# Tuning a nanobody against a YCII-related protein

The starting design is a nanobody that sets all three CDR loops against a helical patch and a neighboring loop of its target, a YCII-related domain-containing protein from Pleosporales.

Target sequence: MATGSAPLQEWLVIIPDHVGALNKRLAARPKHLEGLKKDREDLWLWGGAMLEEPIEPGSTDPPKMKGSAMLIGAKTKEEVIERVKKDVYVDEGVWDLEKIQIIPFKSALRKAL

Starting nanobody: QVQLQESGGGLVQAGGSLRLSCAASGSLVGILRMGWYRQAPGKQRELVAVIIVRKINYADSVKGRFTISRDNAKNTVYLQMDSLRPEDTAVYYCNARLIGAPGVQYWGQGTQVTVSS

Predicted structure:
Amino acid sequence: MATGSAPLQEWLVIIPDHVGALNKRLAARPKHLEGLKKDREDLWLWGGAMLEEPIEPGSTDPPKMKGSAMLIGAKTKEEVIERVKKDVYVDEGVWDLEKIQIIPFKSALRKAL
Amino acid sequence: QVQLQESGGGLVQAGGSLRLSCAASGSLVGILRMGWYRQAPGKQRELVAVIIVRKINYADSVKGRFTISRDNAKNTVYLQMDSLRPEDTAVYYCNARLIGAPGVQYWGQGTQVTVSS
């Protein structure tokens, strides 16, 4: 019996936060990260916070986050939409999904800083 | 690209009930928000009730009397209107906003609700 699955596609996803959402983001972040750990391993290929400004060397202040950018492995754009819609950041008023960008992507280089 | 079709309007006596339906077609997975607005003659269109992903909001004037709900299998949003009053008389419009389309709204044609004394 032949078996197979549709290949995953990479999706570049950029989600600005709602204006003034930083405190809501900070409060919801532990639940957000917990939710990411429960997703399948090939869903969140990388991710992070978009910042208002670069982090100053030596600073211990929390960064001024303004959104999220991530690379998502999914078969379709619809799967990406379904996952981002159910994130705690949506329930808590952090992510502004009206402004989301979801772009098919082809990675060429990935390196840690 | 979403099309919205309302139904269920009509004439009803004060204290009565109506149920409005709004069926959505087109690019349905992208619907971020669906809801109901109303416009009485000579007044501005006002929000009545909305479902935003998993949250529901009501205008203060209808809380406890109106209930919004959604049937995901039919991609239909309902507005159950109970304890109707003459001031609820208006054209009721279904509205949707889509993910990734800031400022873009989709409207139905409207359905008339008339509440008589």
């Amino acid at each position: 019996m032949a078996t197979g699955s549709a290949p995953l596609q990479e999706w570049l996803v950029i989600i600005p936060d709602h204006v003034g959402a930083l405190n809501k983001r900070l409060a919801a972040r532990p639940k957000h990260l917990e939710g990411l750990k429960k997703d399948r391993e090939d869903l969140w290929l990388w991710g992070g916070a978009m910042l208002e400004e670069p982090i100053e060397p030596g600073s211990t202040d929390p960064p001024k986050m303004k959104g999220s950018a991530m690379l998502i492995g999914a078969k379709t754009k619809e799967e990406v939409i379904e996952r981002v819609k159910k994130d705690v950041y949506v329930d808590e008023g952090v992510w502004d999904l009206e402004k989301i960008q979801i772009i098919p992507f082809k990675s060429a280089l990935r390196k840690a800083l | 690209q979403v099309q919205l079709q309302e139904s269920g309007g009509g004439l009803v006596q004060a204290g009565g009930s109506l149920r409005l339906s709004c069926a959505a077609s087109g690019s349905l997975v992208g619907i971020l928000r669906m809801g109901w607005y109303r416009q009485a003659p000579g007044k501005q269109r006002e929000l009545v009730a909305v479902i935003i992903v998993r949250k529901i909001n009501y205008a203060d004037s209808v809380k406890g009397r109106f209930t919004i709900s959604r049937d995901n299998a039919k991609n239909t949003v309902y507005l159950q209107m109970d304890s109707l009053r003459p001031e609820d008389t208006a054209v009721y419009y279904c509205n949707a906003r889509l993910i990734g389309a800031p400022g873009v709204q989709y409207w139905g044609q409207g359905t008339q609700v008339t509440v008589s004394s």

Numbering runs sequentially along each chain, not by an antibody scheme. CDR1 lies across target Glu78, Ile81 and Lys85 and reaches Leu97 and Glu98. CDR2 meets target Lys85, Lys86, Val90 and Asp91, while CDR3 pairs with the target backbone at Leu97 and Glu98. Every structure and outcome here reflects a prediction, not a laboratory measurement.

## 1. What does p.Ile99Val/p.Ala101Gln do?

The mutant ranks higher than the start, and both mutations carry forward. Val99 still rests on target Ile81 and Leu97 but drops Ile100, while Gln101 keeps the backbone hydrogen bond to target Glu98. These contacts do not explain the gain.

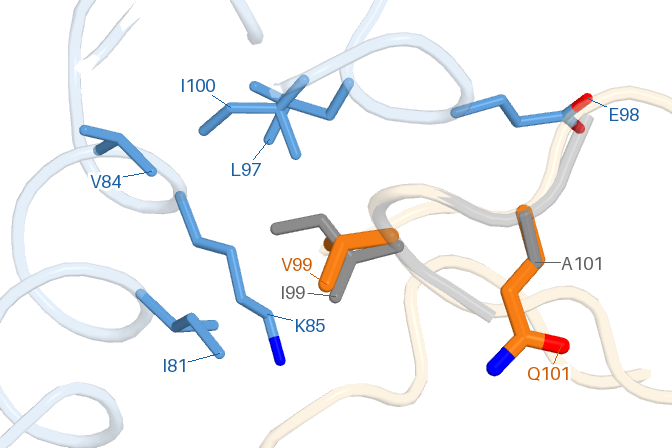
Mutations p.Ile99Val/p.Ala101Gln, with old side chains gray, new ones orange, and target residues including Ile81, Leu97 and Glu98 blue. Dashes in these pictures mark polar contacts in a single prediction; the discussion ignores those that don't recur across predictions.

## 2. How does p.Val29Ile/p.Leu32Asn/p.Leu98Phe fare?

It ranks far below the best design so far and is dropped. No reliable binding arrangement emerges. Val29 had nestled against target Glu78, Ile81 and Glu82, and Leu32 against target Leu97 and Glu98; binder Leu98 was peripheral. Polar asparagine may replace leucine's packing poorly, though either enlargement could also contribute.

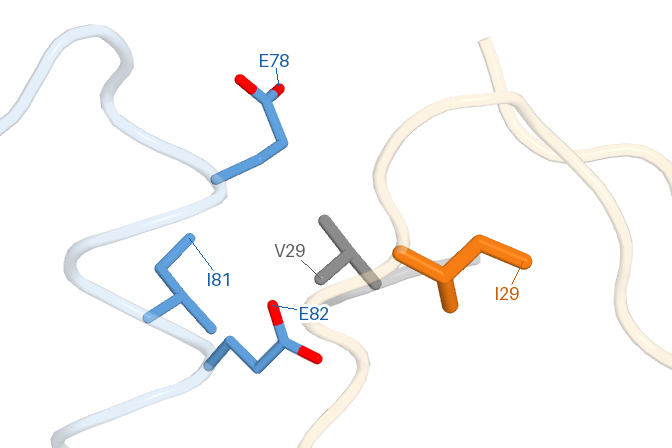
Mutation p.Val29Ile beside target Glu78, Ile81 and Glu82.

## 3. What comes of p.Arg54Gln/p.Val99Lys?

The calculation strongly disfavors it and cannot place the nanobody with confidence. Glutamine cannot reproduce Arg54's salt bridge to target Asp91, and lysine brings charge where Val99 met the target's hydrophobic Ile81 and Leu97. Either could be costly.

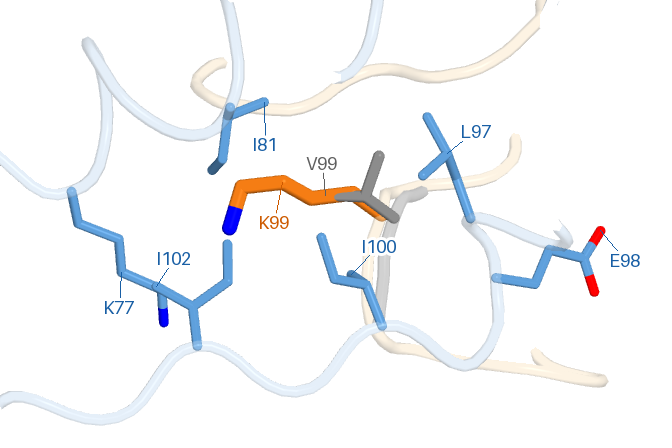
Mutation p.Val99Lys, laid onto the earlier pose, near target Ile81, Leu97 and Ile100.

## 4. What about p.Val99Leu/p.Gly100Tyr?

This is expected to be a much weaker binder, with an uncertain pose. Gly100 had bonded to the target backbone at Leu97 and Glu98, a close approach that may leave no room for tyrosine. Leucine might also fit Val99's site poorly.

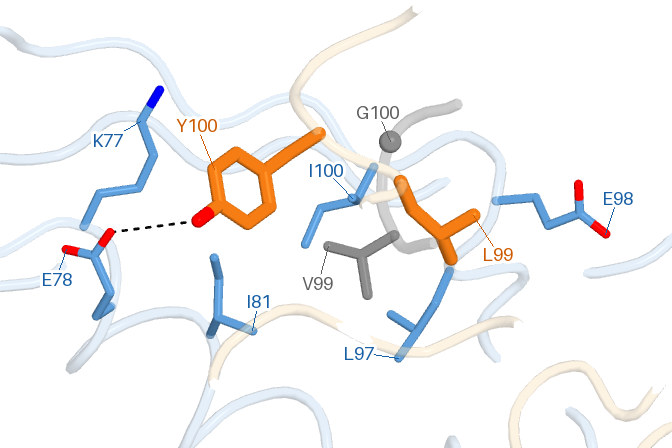
Mutations p.Val99Leu/p.Gly100Tyr near target Ile81, Leu97 and Glu98.

## 5. Where does p.Lys55Ile/p.Pro102Ser rank?

It ranks far lower, without a dependable pose. Isoleucine lacks the amine that Lys55 offered to the backbone of target Asp91. Serine removes the proline ring that lay against target Glu98 and Lys99, possibly loosening CDR3.

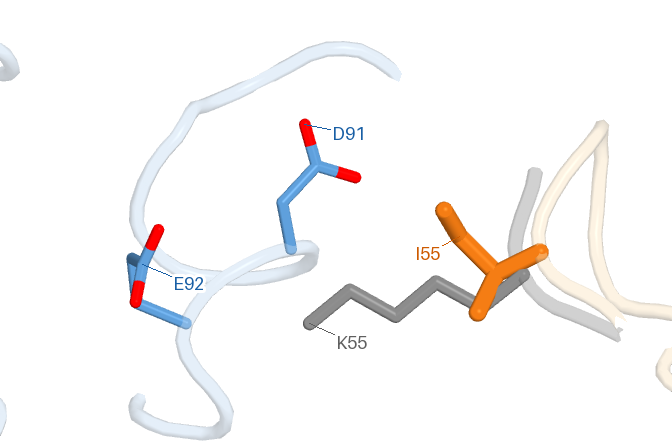
Mutation p.Lys55Ile, laid onto the earlier pose, beside target Asp91 and Glu92.

## 6. What changes with p.Ile31Leu/p.Gly103Ser?

The modelled interaction gets much weaker. Leu31 preserves the backbone hydrogen bond to target Lys85, but Ser103 loses glycine's faint contact with target Glu98. Val29 also leaves target Ile81, and Pro102 leaves target Lys99, suggesting that both loops shift.

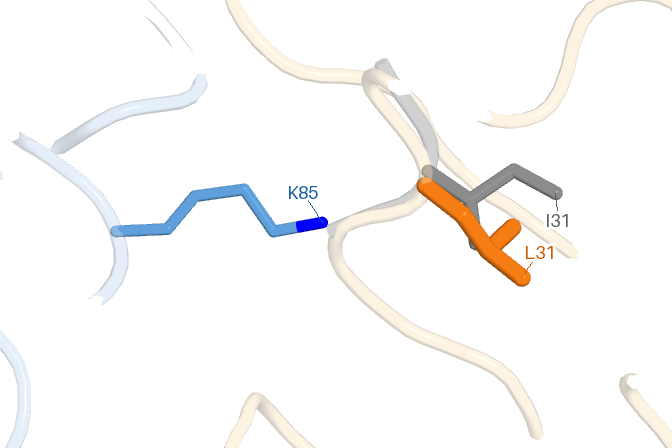
Mutation p.Ile31Leu beside target Lys85.

## 7. How does p.Leu32Phe/p.Arg97Lys compare?

The calculation favors it, making it the best design so far. Phe32 covers target Leu97 and Glu98 as leucine did, and Lys97 retains the salt bridge to target Glu98. The broader ring may fill the space better, but the two effects cannot be separated.

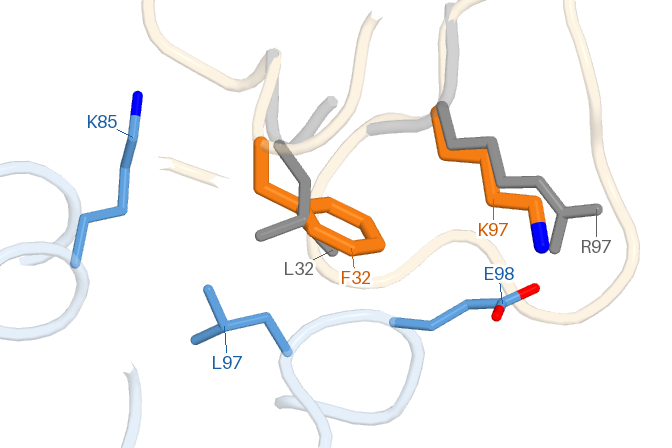
Mutations p.Leu32Phe/p.Arg97Lys with target Lys85, Leu97 and Glu98.

## 8. What follows from p.Phe32Ile/p.Pro102Asp?

The pair is computed to be very unfavorable. Ile32 still reaches target Leu97 and Glu98, but Asp102 loses proline's contacts, perhaps repelled by target Glu98. Elsewhere, Gly103 loses a hydrogen bond to that glutamate, and Arg54 trades its salt bridge with target Asp91 for other contacts.

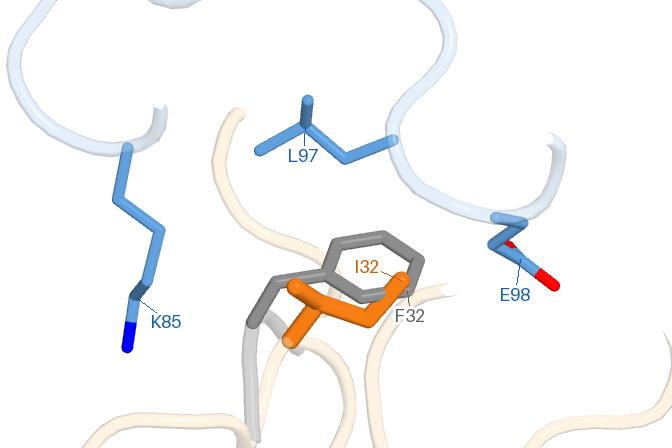
Mutation p.Phe32Ile with target Lys85, Leu97 and Glu98.

## 9. What is the effect of p.Val29Thr/p.Gly103Lys?

The mutant ranks lower. Threonine, shaped like valine, keeps the same contacts with the target helix. Lys103 gives up the backbone hydrogen bond to target Glu98, and Pro102 slips off target Lys99, so the cost may lie in CDR3.

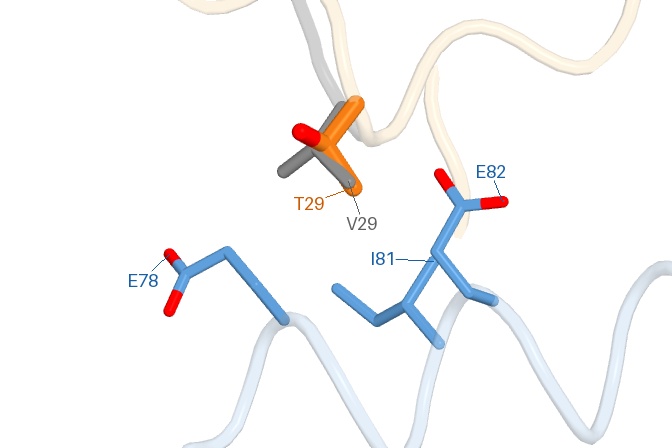
Mutation p.Val29Thr beside target Glu78, Ile81 and Glu82.

## 10. How does p.Gln101Arg/p.Pro102Leu turn out?

A weaker binder is expected. Both positions keep their contacts, and Leu102 even adds a backbone hydrogen bond to target Glu98. The contacts leave the decline unexplained, although proline's rigidity may matter.

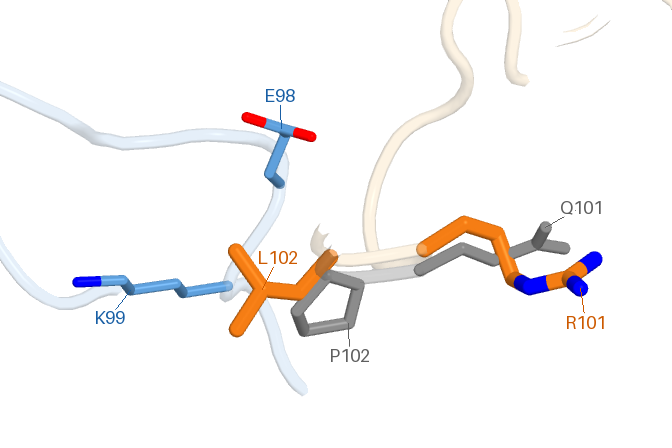
Mutations p.Gln101Arg/p.Pro102Leu beside target Glu98 and Lys99.

## 11. What happens with p.Gly30Asn/p.Ile52Leu/p.Val53Tyr?

The modelled interaction gets stronger, and all three mutations are kept. Asn30 and Leu52 only graze the target. Whereas Val53 rested on target Lys85 and Val90, Tyr53 lies against target Lys86, and the backbones of binder residues 53 to 55 now all hydrogen-bond to target Asp91. Phe32 also gains target Lys85.

This arrangement may outweigh the losses, which include Arg54's salt bridge, but no single mutation can be credited.

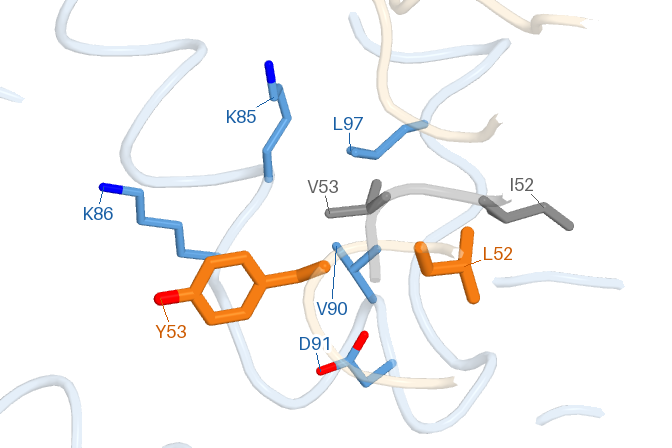
Mutations p.Ile52Leu/p.Val53Tyr near target Lys85, Lys86, Val90 and Asp91.

## 12. Where does p.Phe32Leu/p.Tyr53Val/p.Gln101Ala land?

Restoring these starting residues ranks far below the best design so far. Leu32 no longer reaches target Lys85, Val53 merely brushes the surface, and Val99 loses target Leu97. Ala101 keeps its backbone bond, so the missing aromatic rings seem the likelier cause.

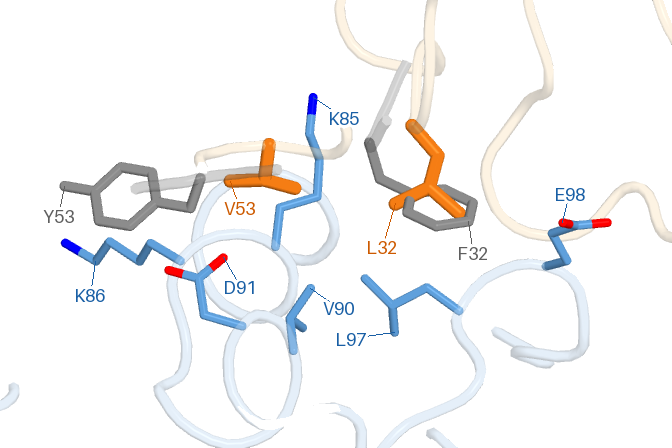
Mutations p.Phe32Leu/p.Tyr53Val near target Lys85, Lys86, Asp91 and Leu97.

## 13. What does p.Lys97His/p.Gly103Tyr do?

It is disfavored by the calculation. His97 touches and hydrogen-bonds to target Glu98, but the salt bridge is gone, as expected for a mostly neutral side chain. Tyr103 also loses glycine's backbone bond to that glutamate. Both losses could contribute.

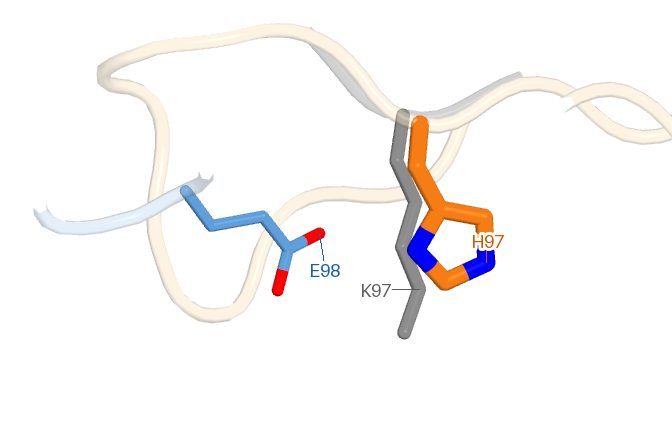
Mutation p.Lys97His beside target Glu98.

## 14. How does p.Tyr53Glu/p.Gly103Lys fare?

Predicted binding is much weaker. Glu53 stays against target Lys86, but it and Lys55 lose their backbone bonds to target Asp91, as does position 103 to target Glu98. New salt bridges from Arg54 and Lys55 to target Asp91 and Glu92 apparently fail to compensate.

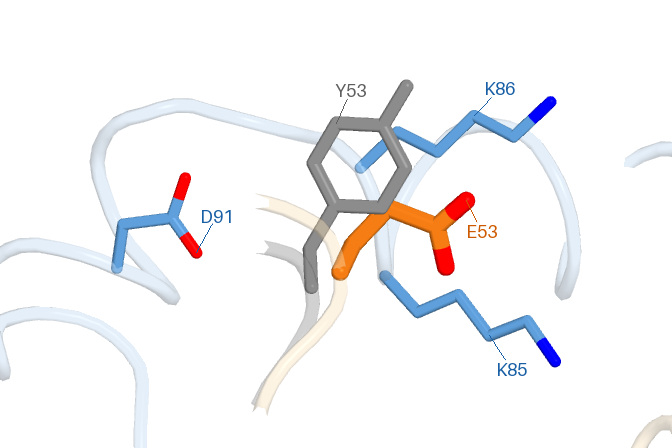
Mutation p.Tyr53Glu with target Lys85, Lys86 and Asp91.

## 15. What about p.Phe32Leu/p.Leu52Arg?

This mutant is computed to be highly unfavorable. Of phenylalanine's three partners, Leu32 retains only target Leu97, and Arg52 finds no lasting contact. Tyr53 and Lys55 lose their backbone bonds to target Asp91 while Arg54's salt bridge returns, again suggesting a poor exchange.

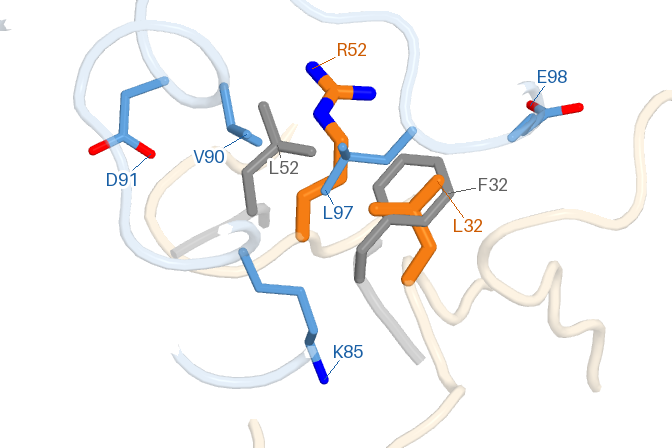
Mutations p.Phe32Leu/p.Leu52Arg near target Lys85, Asp91, Leu97 and Glu98.

## 16. What comes of p.Leu98Ile/p.Gly103Ala?

It ranks far lower and is set aside. Ile98 stays at the interface's edge, and Ala103 keeps the backbone hydrogen bond to target Glu98. The contacts offer no explanation, though either residue might strain the loop.

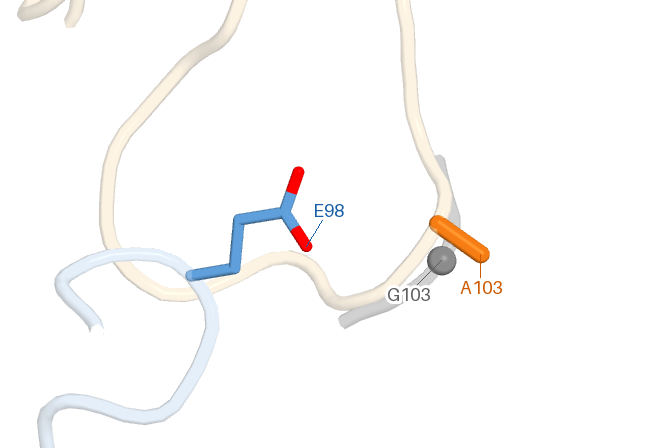
Mutation p.Gly103Ala beside target Glu98.

## Which design ranks highest?

Mutant 11 does, and it is expected to be a far stronger binder than the start, with a confidently predicted interface. It accumulates the mutations from mutants 1, 7 and 11: p.Gly30Asn/p.Leu32Phe/p.Ile52Leu/p.Val53Tyr/p.Arg97Lys/p.Ile99Val/p.Ala101Gln.

Final sequence: QVQLQESGGGLVQAGGSLRLSCAASGSLVNIFRMGWYRQAPGKQRELVAVILYRKINYADSVKGRFTISRDNAKNTVYLQMDSLRPEDTAVYYCNAKLVGQPGVQYWGQGTQVTVSS

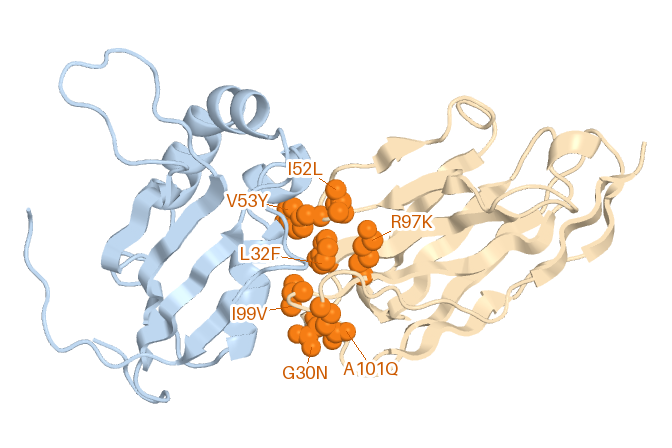
The whole final complex, with the target pale blue, the binder pale orange, and side chains that differ from the start as orange spheres.

## What does this target want from a binder?

The predictions favor backbone hydrogen bonds supported by close packing: binder residues 29 and 31 to target Lys85, 53 to 55 to target Asp91, and 100, 101 and 103 to target Glu98.

Around these, they favor aromatic Phe32 against target Lys85, Leu97 and Glu98, and Tyr53 against target Lys86. Compact hydrophobic valines at binder positions 29 and 99 suit target Ile81, a positive charge at 97 pairs with target Glu98, and Pro102 rests on target Glu98 and Lys99.

The calculation disfavors mutants that replace the binder's Gly100, Pro102 or Gly103, remove either aromatic ring, put charge at 99, or trade CDR2's backbone bonds for salt bridges. Because every mutant combines mutations, each single-position preference remains an inference.